The target is a DUF4160 domain-containing protein.

Target sequence: MPEICLFYGIRITMYYDDHNPPHFHATYAGFEAEVDILNVRVIKGFLPKRQLKLVLAWAEIHKDELMQNWELAKDHKPLMRINPLV

Starting nanobody, numbered sequentially along the chain: QVQLQESGGGLVQAGGSLRLSCAASGTIISLHNNGWYRQAPGKERELVAGISKGGYIGYADSVKGRFTISRDNAKNTVYLQMNSLKPEDTAVYYCAVWDVDYDFYDDDDDYWGQGTQVTVSS

This is the structural model for those sequences.
């Protein structure tokens, strides 16, 4: 599962050829959440509240890049790294 | 009105065990995320363990393998079994209830208990 971004101790990863809806994984300090890209909300798991807010803000900013990576992942193509939240 | 009442804290020697309980009223805890936070003196409050609405269970890396969270829906109560306790686990432990559906636009309504002190002596 390739890492596509890392910021503030939060690791963003995406599986190749995964089930819909389009989503990514965020992990922090042992917690994990799956986040819907299009709706920008948690669909499974949880993160601590502060880190979840950072992930959702980052995902809103980079939604198009996340969807581009989702399409690459469906085709088993290399994923692109996305700029971290600064 | 939501009320969360923690119990089970106390003083214990390193290597010992405690079981925390959080009895909830005014909400059905299984409809939300529930969990335990802790705050040591001079530190920020941190999430220790949680159970999501859908049953996902997560633990902070610092407590994995030592702590076990569980929920009894009939009693509307969340538990934290703490084994192999260390002095660094010394903190006030808070029960919390928060929403499963957090998204970018939600204003968060979190509910907290009063806290129960856990002190682990060396």
């Amino acid at each position: 599962m390739p890492e596509i971004c890392l910021f503030y101790g939060i690791r963003i990863t995406m599986y190749y050829d995964d089930h819909n809806p389009p989503h990514f994984h965020a992990t922090y300090a042992g917690f994990e959440a799956e986040v819907d890209i299009l709706n920008v909300r948690v669909i499974k798991g949880f993160l601590p509240k502060r880190q979840l807010k950072l992930v959702l803000a980052w995902a809103e900013i980079h939604k198009d890049e996340l969807m581009q990576n989702w399409e690459l992942a469906k085709d088993h193509k290399p994923l692109m790294r996305i700029n971290p939240l600064v | 009105q939501v009320q969360l009442q923690e119990s089970g804290g106390g003083l214990v020697q390193a290597g010992g065990s405690l079981r925390l309980s959080c009895a909830a009223s005014g909400t059905i805890i299984s409809l939300h995320n529930n969990g335990w936070y802790r705050q040591a003196p001079g530190k920020e409050r941190e999430l220790v363990a949680g159970i999501s609405k859908g049953g996902y269970i997560g633990y902070a890396d610092s407590v994995k393998g030592r702590f076990t969270i569980s929920r009894d829906n009939a009693k509307n109560t969340v538990y934290l079994q703490m084994n192999s306790l260390k002095p660094e686990d010394t903190a006030v432990y808070y029960c919390a209830v928060w929403d499963v559906d957090y998204d970018f636009y939600d204003d968060d309504d979190d509910y907290w208990g009063q806290g129960t002190q856990v002190t682990v002596s060396s």

All structures and binding effects described here are computed rather than measured.

## Mutant 1

Against the target, isoleucine in place of Gly50, proline in place of Ile51 and aspartate in place of Tyr102 make for a far worse predicted binder. CDR2 positions 50 and 51 originally graze target Phe46. No reliable pose emerges, so the cause is unresolved, and the starting design remains the reference.

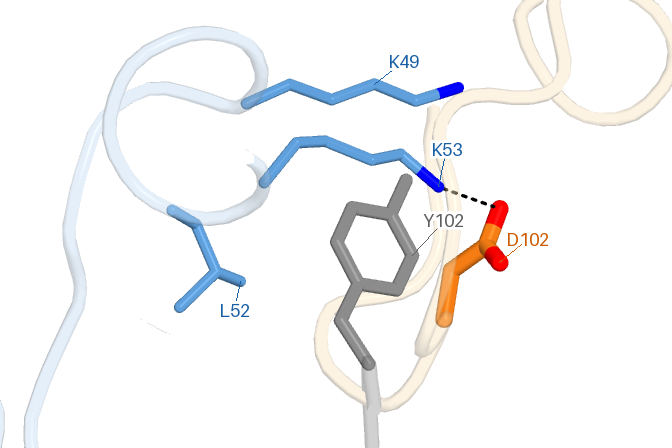
Aspartate in place of Tyr102 with target Lys49, Leu52 and Lys53; the old side chain is gray, the new orange and the target's residues blue. Dashes in these pictures mark polar contacts in a single prediction; only those that persist from model to model count as bonds in the text.

## Mutant 2

Once isoleucine replaces Asn33, valine Gly58 and serine Asp103, the modelled interaction is severely undermined. The mutant cannot be placed with confidence. CDR2 Gly58 lies beside target Phe31 and Phe46, where a branched side chain may not fit.

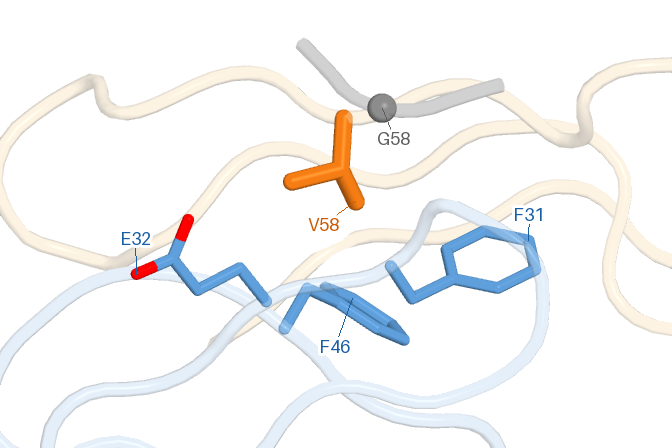
Valine in place of Gly58, with target Phe31, Glu32 and Phe46.

## Mutant 3

With tyrosine in place of Gly50 and arginines in place of Tyr56 and Tyr102, predicted engagement wanes. Tyr50 packs against target Phe31 and Phe46, and Arg102 hydrogen-bonds to the target's Val42 backbone. However, position 56 gives up its hold on target Glu32, Gly45 and Phe46, and binder Ser52 and Lys64 also lose contacts, perhaps outweighing the gains.

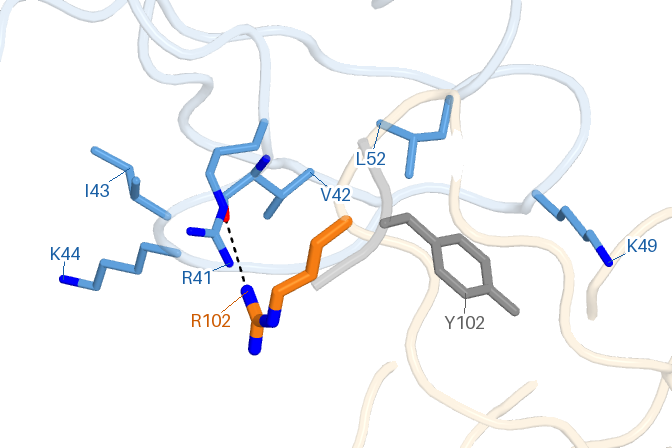
Arginine in place of Tyr102, with target Arg41, Val42 and Ile43.

## Mutant 4

With glutamine in place of Asn33 and alanine in place of Gly58, binding is predicted to be reduced. Both original residues lightly touch target Phe46, and the mutant's pose is uncertain. Even a methyl group at 58 may be too much, although position 33 could equally be responsible.

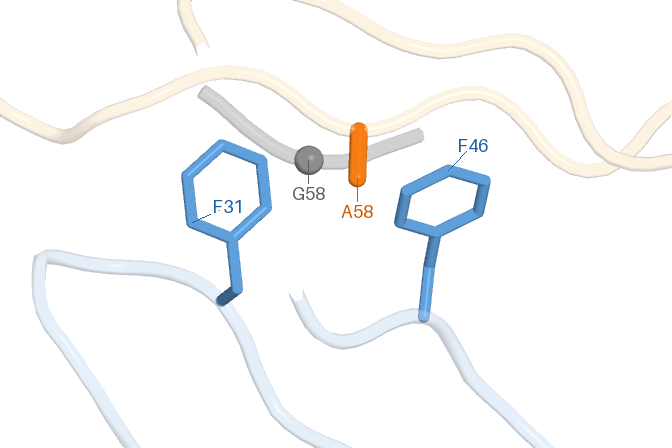
Alanine in place of Gly58, with target Phe31 and Phe46.

## Mutant 5

Glutamine in place of Tyr59 and tryptophan in place of Asp110 make for an essentially unchanged predicted binder. Position 59 stays peripheral. In CDR3, Trp110 retains packing against target Lys49 but forfeits the salt bridge, while binder Tyr37 gains a bond to that lysine's backbone. The bridge appears dispensable here; neither mutation is kept.

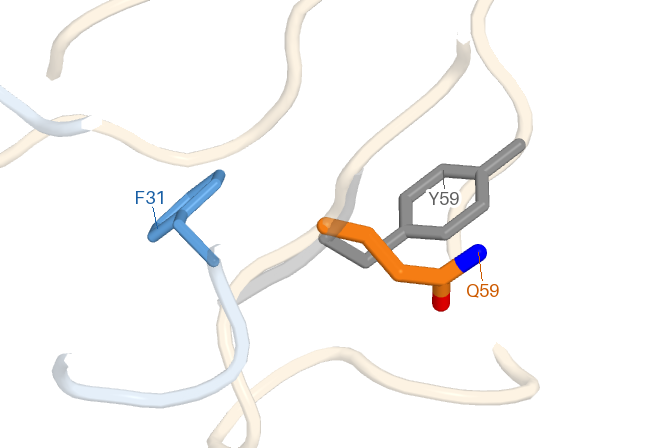
Glutamine in place of Tyr59, with target Phe31.

## Mutant 6

Once leucines replace Tyr56 and Tyr102, the computed interaction is roughly preserved. The pose shifts: Leu56 lacks the tyrosine's hydrogen bond to target Glu32 but rests on target Lys44 and Gly45, and Leu102 meets target Leu56. New nonpolar contacts may offset the loss. The reference stands.

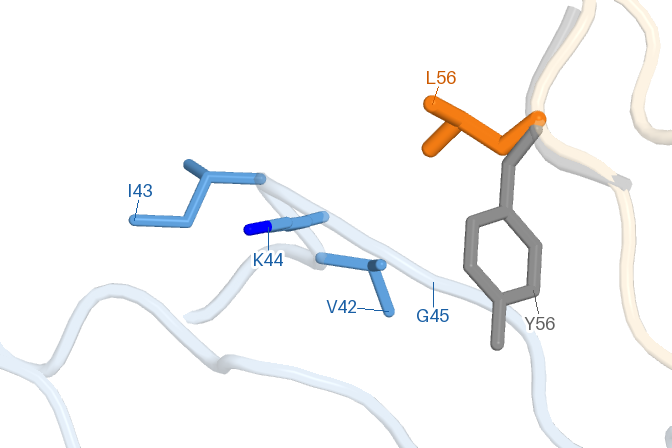
Leucine in place of Tyr56, with target Val42 to Gly45 and the old binder superposed on the new pose.

## Mutant 7

With tyrosine in place of Trp98, methionine in place of Tyr102 and asparagine in place of Asp110, modelled engagement weakens. No dependable pose results. In the reference, CDR3 Trp98 packs against target Phe46, and a smaller ring may serve less well, though these mutations cannot be separated.

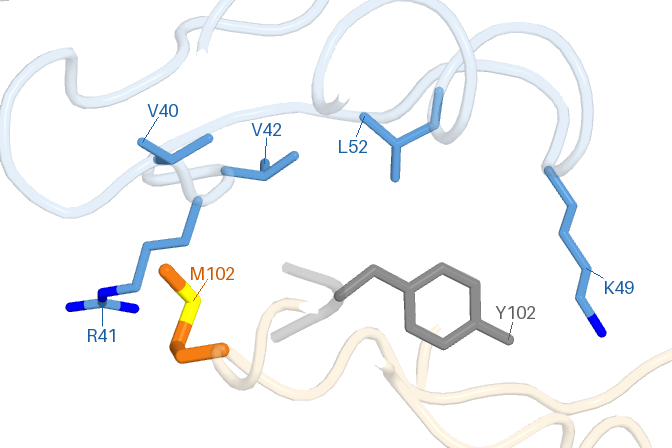
Methionine in place of Tyr102, with target Val40, Arg41 and Val42 and the mutant superposed on the earlier pose.

## Mutant 8

With tyrosine in place of Asn33, serine in place of Asn34 and threonine in place of Ile57, binding is predicted to be enhanced. Where Asn33 only brushed target Phe46, the CDR1 tyrosine packs against both Phe46 and Leu52, a plausible match of ring to hydrophobic surface. Ser34 and Thr57 make little or no contact. The pose shifts, bringing binder Trp98 and Val100 onto target Lys49. This mutant becomes the reference.

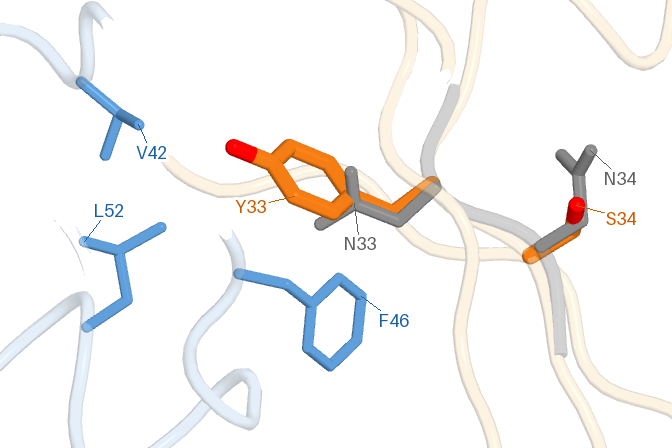
Tyrosine and serine in place of Asn33 and Asn34, with target Val42, Phe46 and Leu52 and the old binder superposed on the new pose.

## Mutant 9

Isoleucine in place of Thr57, aspartate in place of Tyr102 and tryptophan in place of Asp107 make for a comparable predicted binder. Position 102 leaves target Leu56, and 107 loses its salt bridge to target Lys49. New backbone bonds from binder Asp61 to target Ala29 and Gly30 may compensate. Nothing is carried forward.

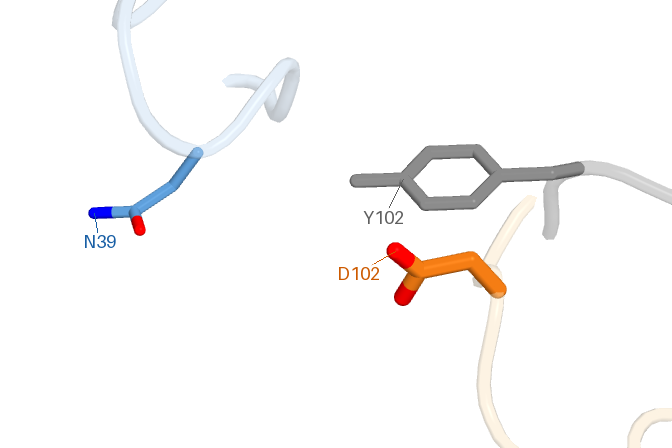
Aspartate in place of Tyr102, with target Asn39 and the old binder superposed on the new pose.

## Mutant 10

Once leucine replaces Ile51, phenylalanine Tyr56 and proline Asp99, the predicted interaction is greatly weakened. Contacts at 51 and 56 are unchanged, but binder Tyr33 leaves target Leu52, and Val100 leaves target Lys49 and Leu52. Proline, which restricts the backbone, may distort CDR3 between Trp98 and Val100.

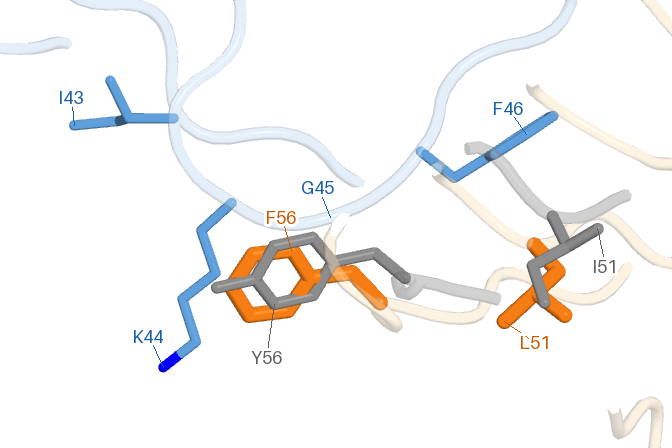
Phenylalanine and leucine in place of Tyr56 and Ile51, with target Ile43 to Phe46.

## Mutant 11

With glutamate in place of Gly54, leucine in place of Phe104 and threonine in place of Asp110, computed engagement intensifies. Glu54 makes no lasting contact. Leu104 trades a backbone bond to target Lys53 for packing on target Ala57, and Thr110 replaces a salt bridge to target Lys49 with a hydrogen bond. Binder Asp101 gains a salt bridge and backbone bond to Lys53, suggesting a better-seated CDR3. All three mutations enter the reference.

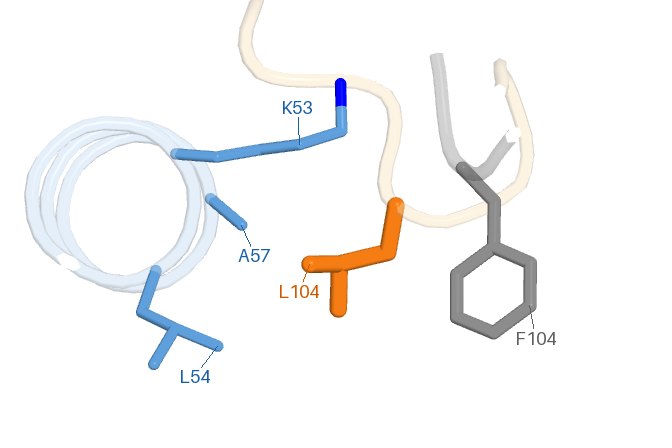
Leucine in place of Phe104, with target Lys53, Leu54 and Ala57.

## Mutant 12

With leucine in place of Tyr56, serine in place of Asp101 and aspartate in place of Thr110, binding is expected to be reduced. Binder Leu56 moves from target Gly45 toward Val42, and Asp110 restores its bridge to target Lys49. Short, neutral Ser101 loses both links to target Lys53, a possible source of the decline.

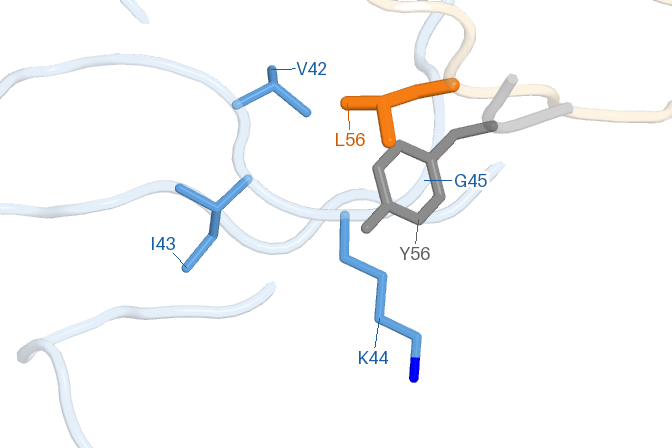
Leucine in place of Tyr56, with target Val42 to Gly45.

## Mutant 13

Asparagine in place of Ser34, leucine in place of Tyr56 and aspartate in place of Thr110 make for a worse predicted binder. The last two again contact target Val42 and Lys49, respectively. Although Asp101 is retained, it loses its backbone bond to target Lys53, and binder Asp108 loses its salt bridge there. A loosened hold on Lys53 thus accompanies both this mutant and the previous one.

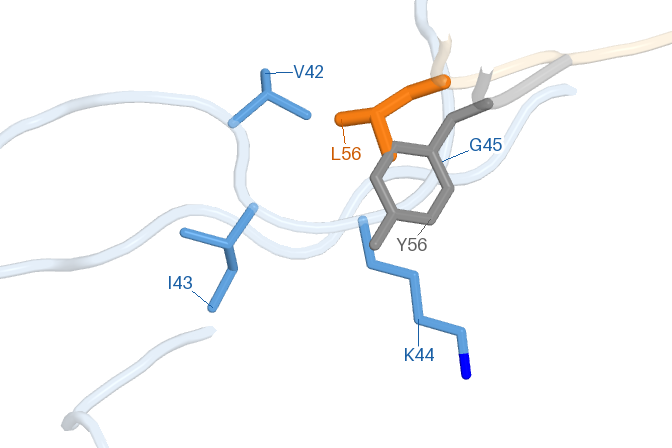
Leucine in place of Tyr56, with target Val42, Ile43, Lys44 and Gly45.

## Mutant 14

Once leucine replaces Tyr59 and glutamine Asp108, the modelled interaction is strengthened. Leu59, like the tyrosine, only skims target Gly30 and Phe31. Gln108 keeps a backbone bond to target Lys49 but loses the salt bridge to target Lys53, so the contacts do not explain the gain. This mutant becomes the reference.

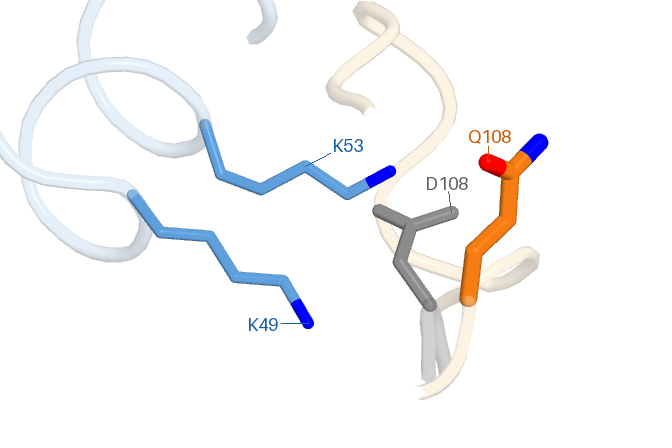
Glutamine in place of Asp108, with target Lys49 and Lys53.

## Mutant 15

With isoleucine in place of Glu54, lysine in place of Gly58 and leucine in place of Asp109, predicted engagement falls sharply. None of the original residues makes substantial contact, yet no credible pose remains. As with valine and alanine at 58, crowding against target Phe31 and Phe46 is a possible cause.

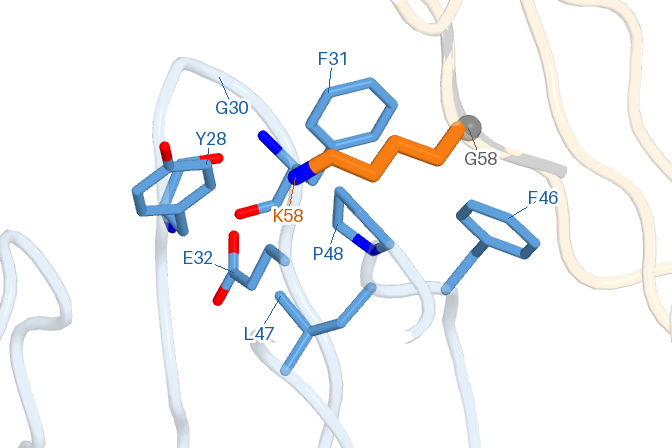
Lysine in place of Gly58, with target Phe31, Glu32 and Phe46 and the mutant superposed on the earlier pose.

## Mutant 16

With phenylalanine in place of Trp98, glutamate in place of Asp103 and glutamine in place of Asp107, binding is predicted to be greatly reduced. Phe98 still packs against target Phe46 and Lys49, but neutral Gln107 cannot form the salt bridge to Lys49. Glu103 and the unchanged Asp101 both release target Lys53, suggesting a wider disturbance of CDR3.

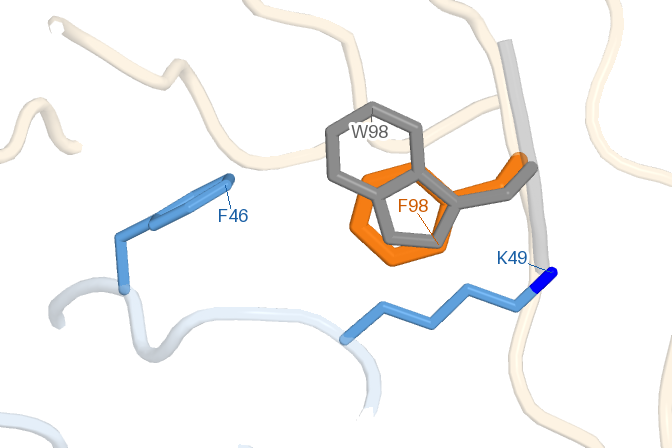
Phenylalanine in place of Trp98, with target Phe46 and Lys49.

## What the target favors

Mutant 14, which includes the mutations of mutants 8 and 11, is the best design overall, predicted to bind far better than the start through a confidently modelled interface.

Its sequence: QVQLQESGGGLVQAGGSLRLSCAASGTIISLHYSGWYRQAPGKERELVAGISKEGYTGLADSVKGRFTISRDNAKNTVYLQMNSLKPEDTAVYYCAVWDVDYDLYDDQDTYWGQGTQVTVSS

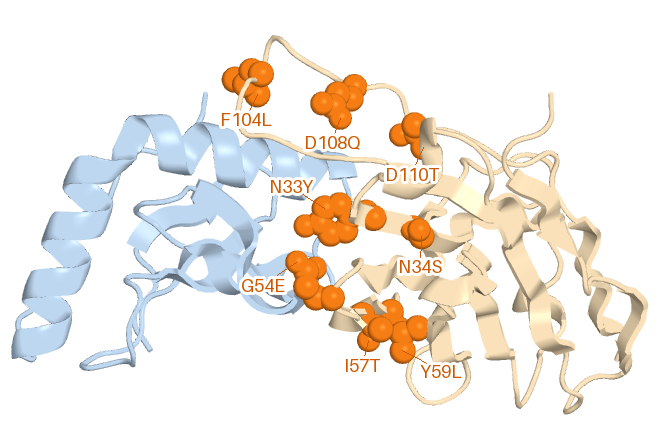
The final complex, with the target pale blue, the binder pale orange and side chains that differ from the start as orange spheres.

The predictions favor hydrophobic cover for target Phe46 and its surroundings, supplied by binder Tyr33, Trp98 and framework Leu47, with Tyr56 resting on the target's Lys44 and Gly45. Along the target helix, they favor nonpolar packing from binder Val100, Tyr102 and Leu104, together with polar partners for its lysines. Binder Asp101 and Asp107 form salt bridges to target Lys53 and Lys49, respectively, supported by hydrogen bonds from Asp103, Asp106, Gln108 and Thr110. More negative charge is not always preferred, since the best design is neutral at 108 and 110.

The predictions argue against any side chain at binder position 58, proline at 51 or 99, smaller rings at 98, and changes that detach Asp101 from target Lys53. Because every mutant combines several mutations, these preferences remain inferences.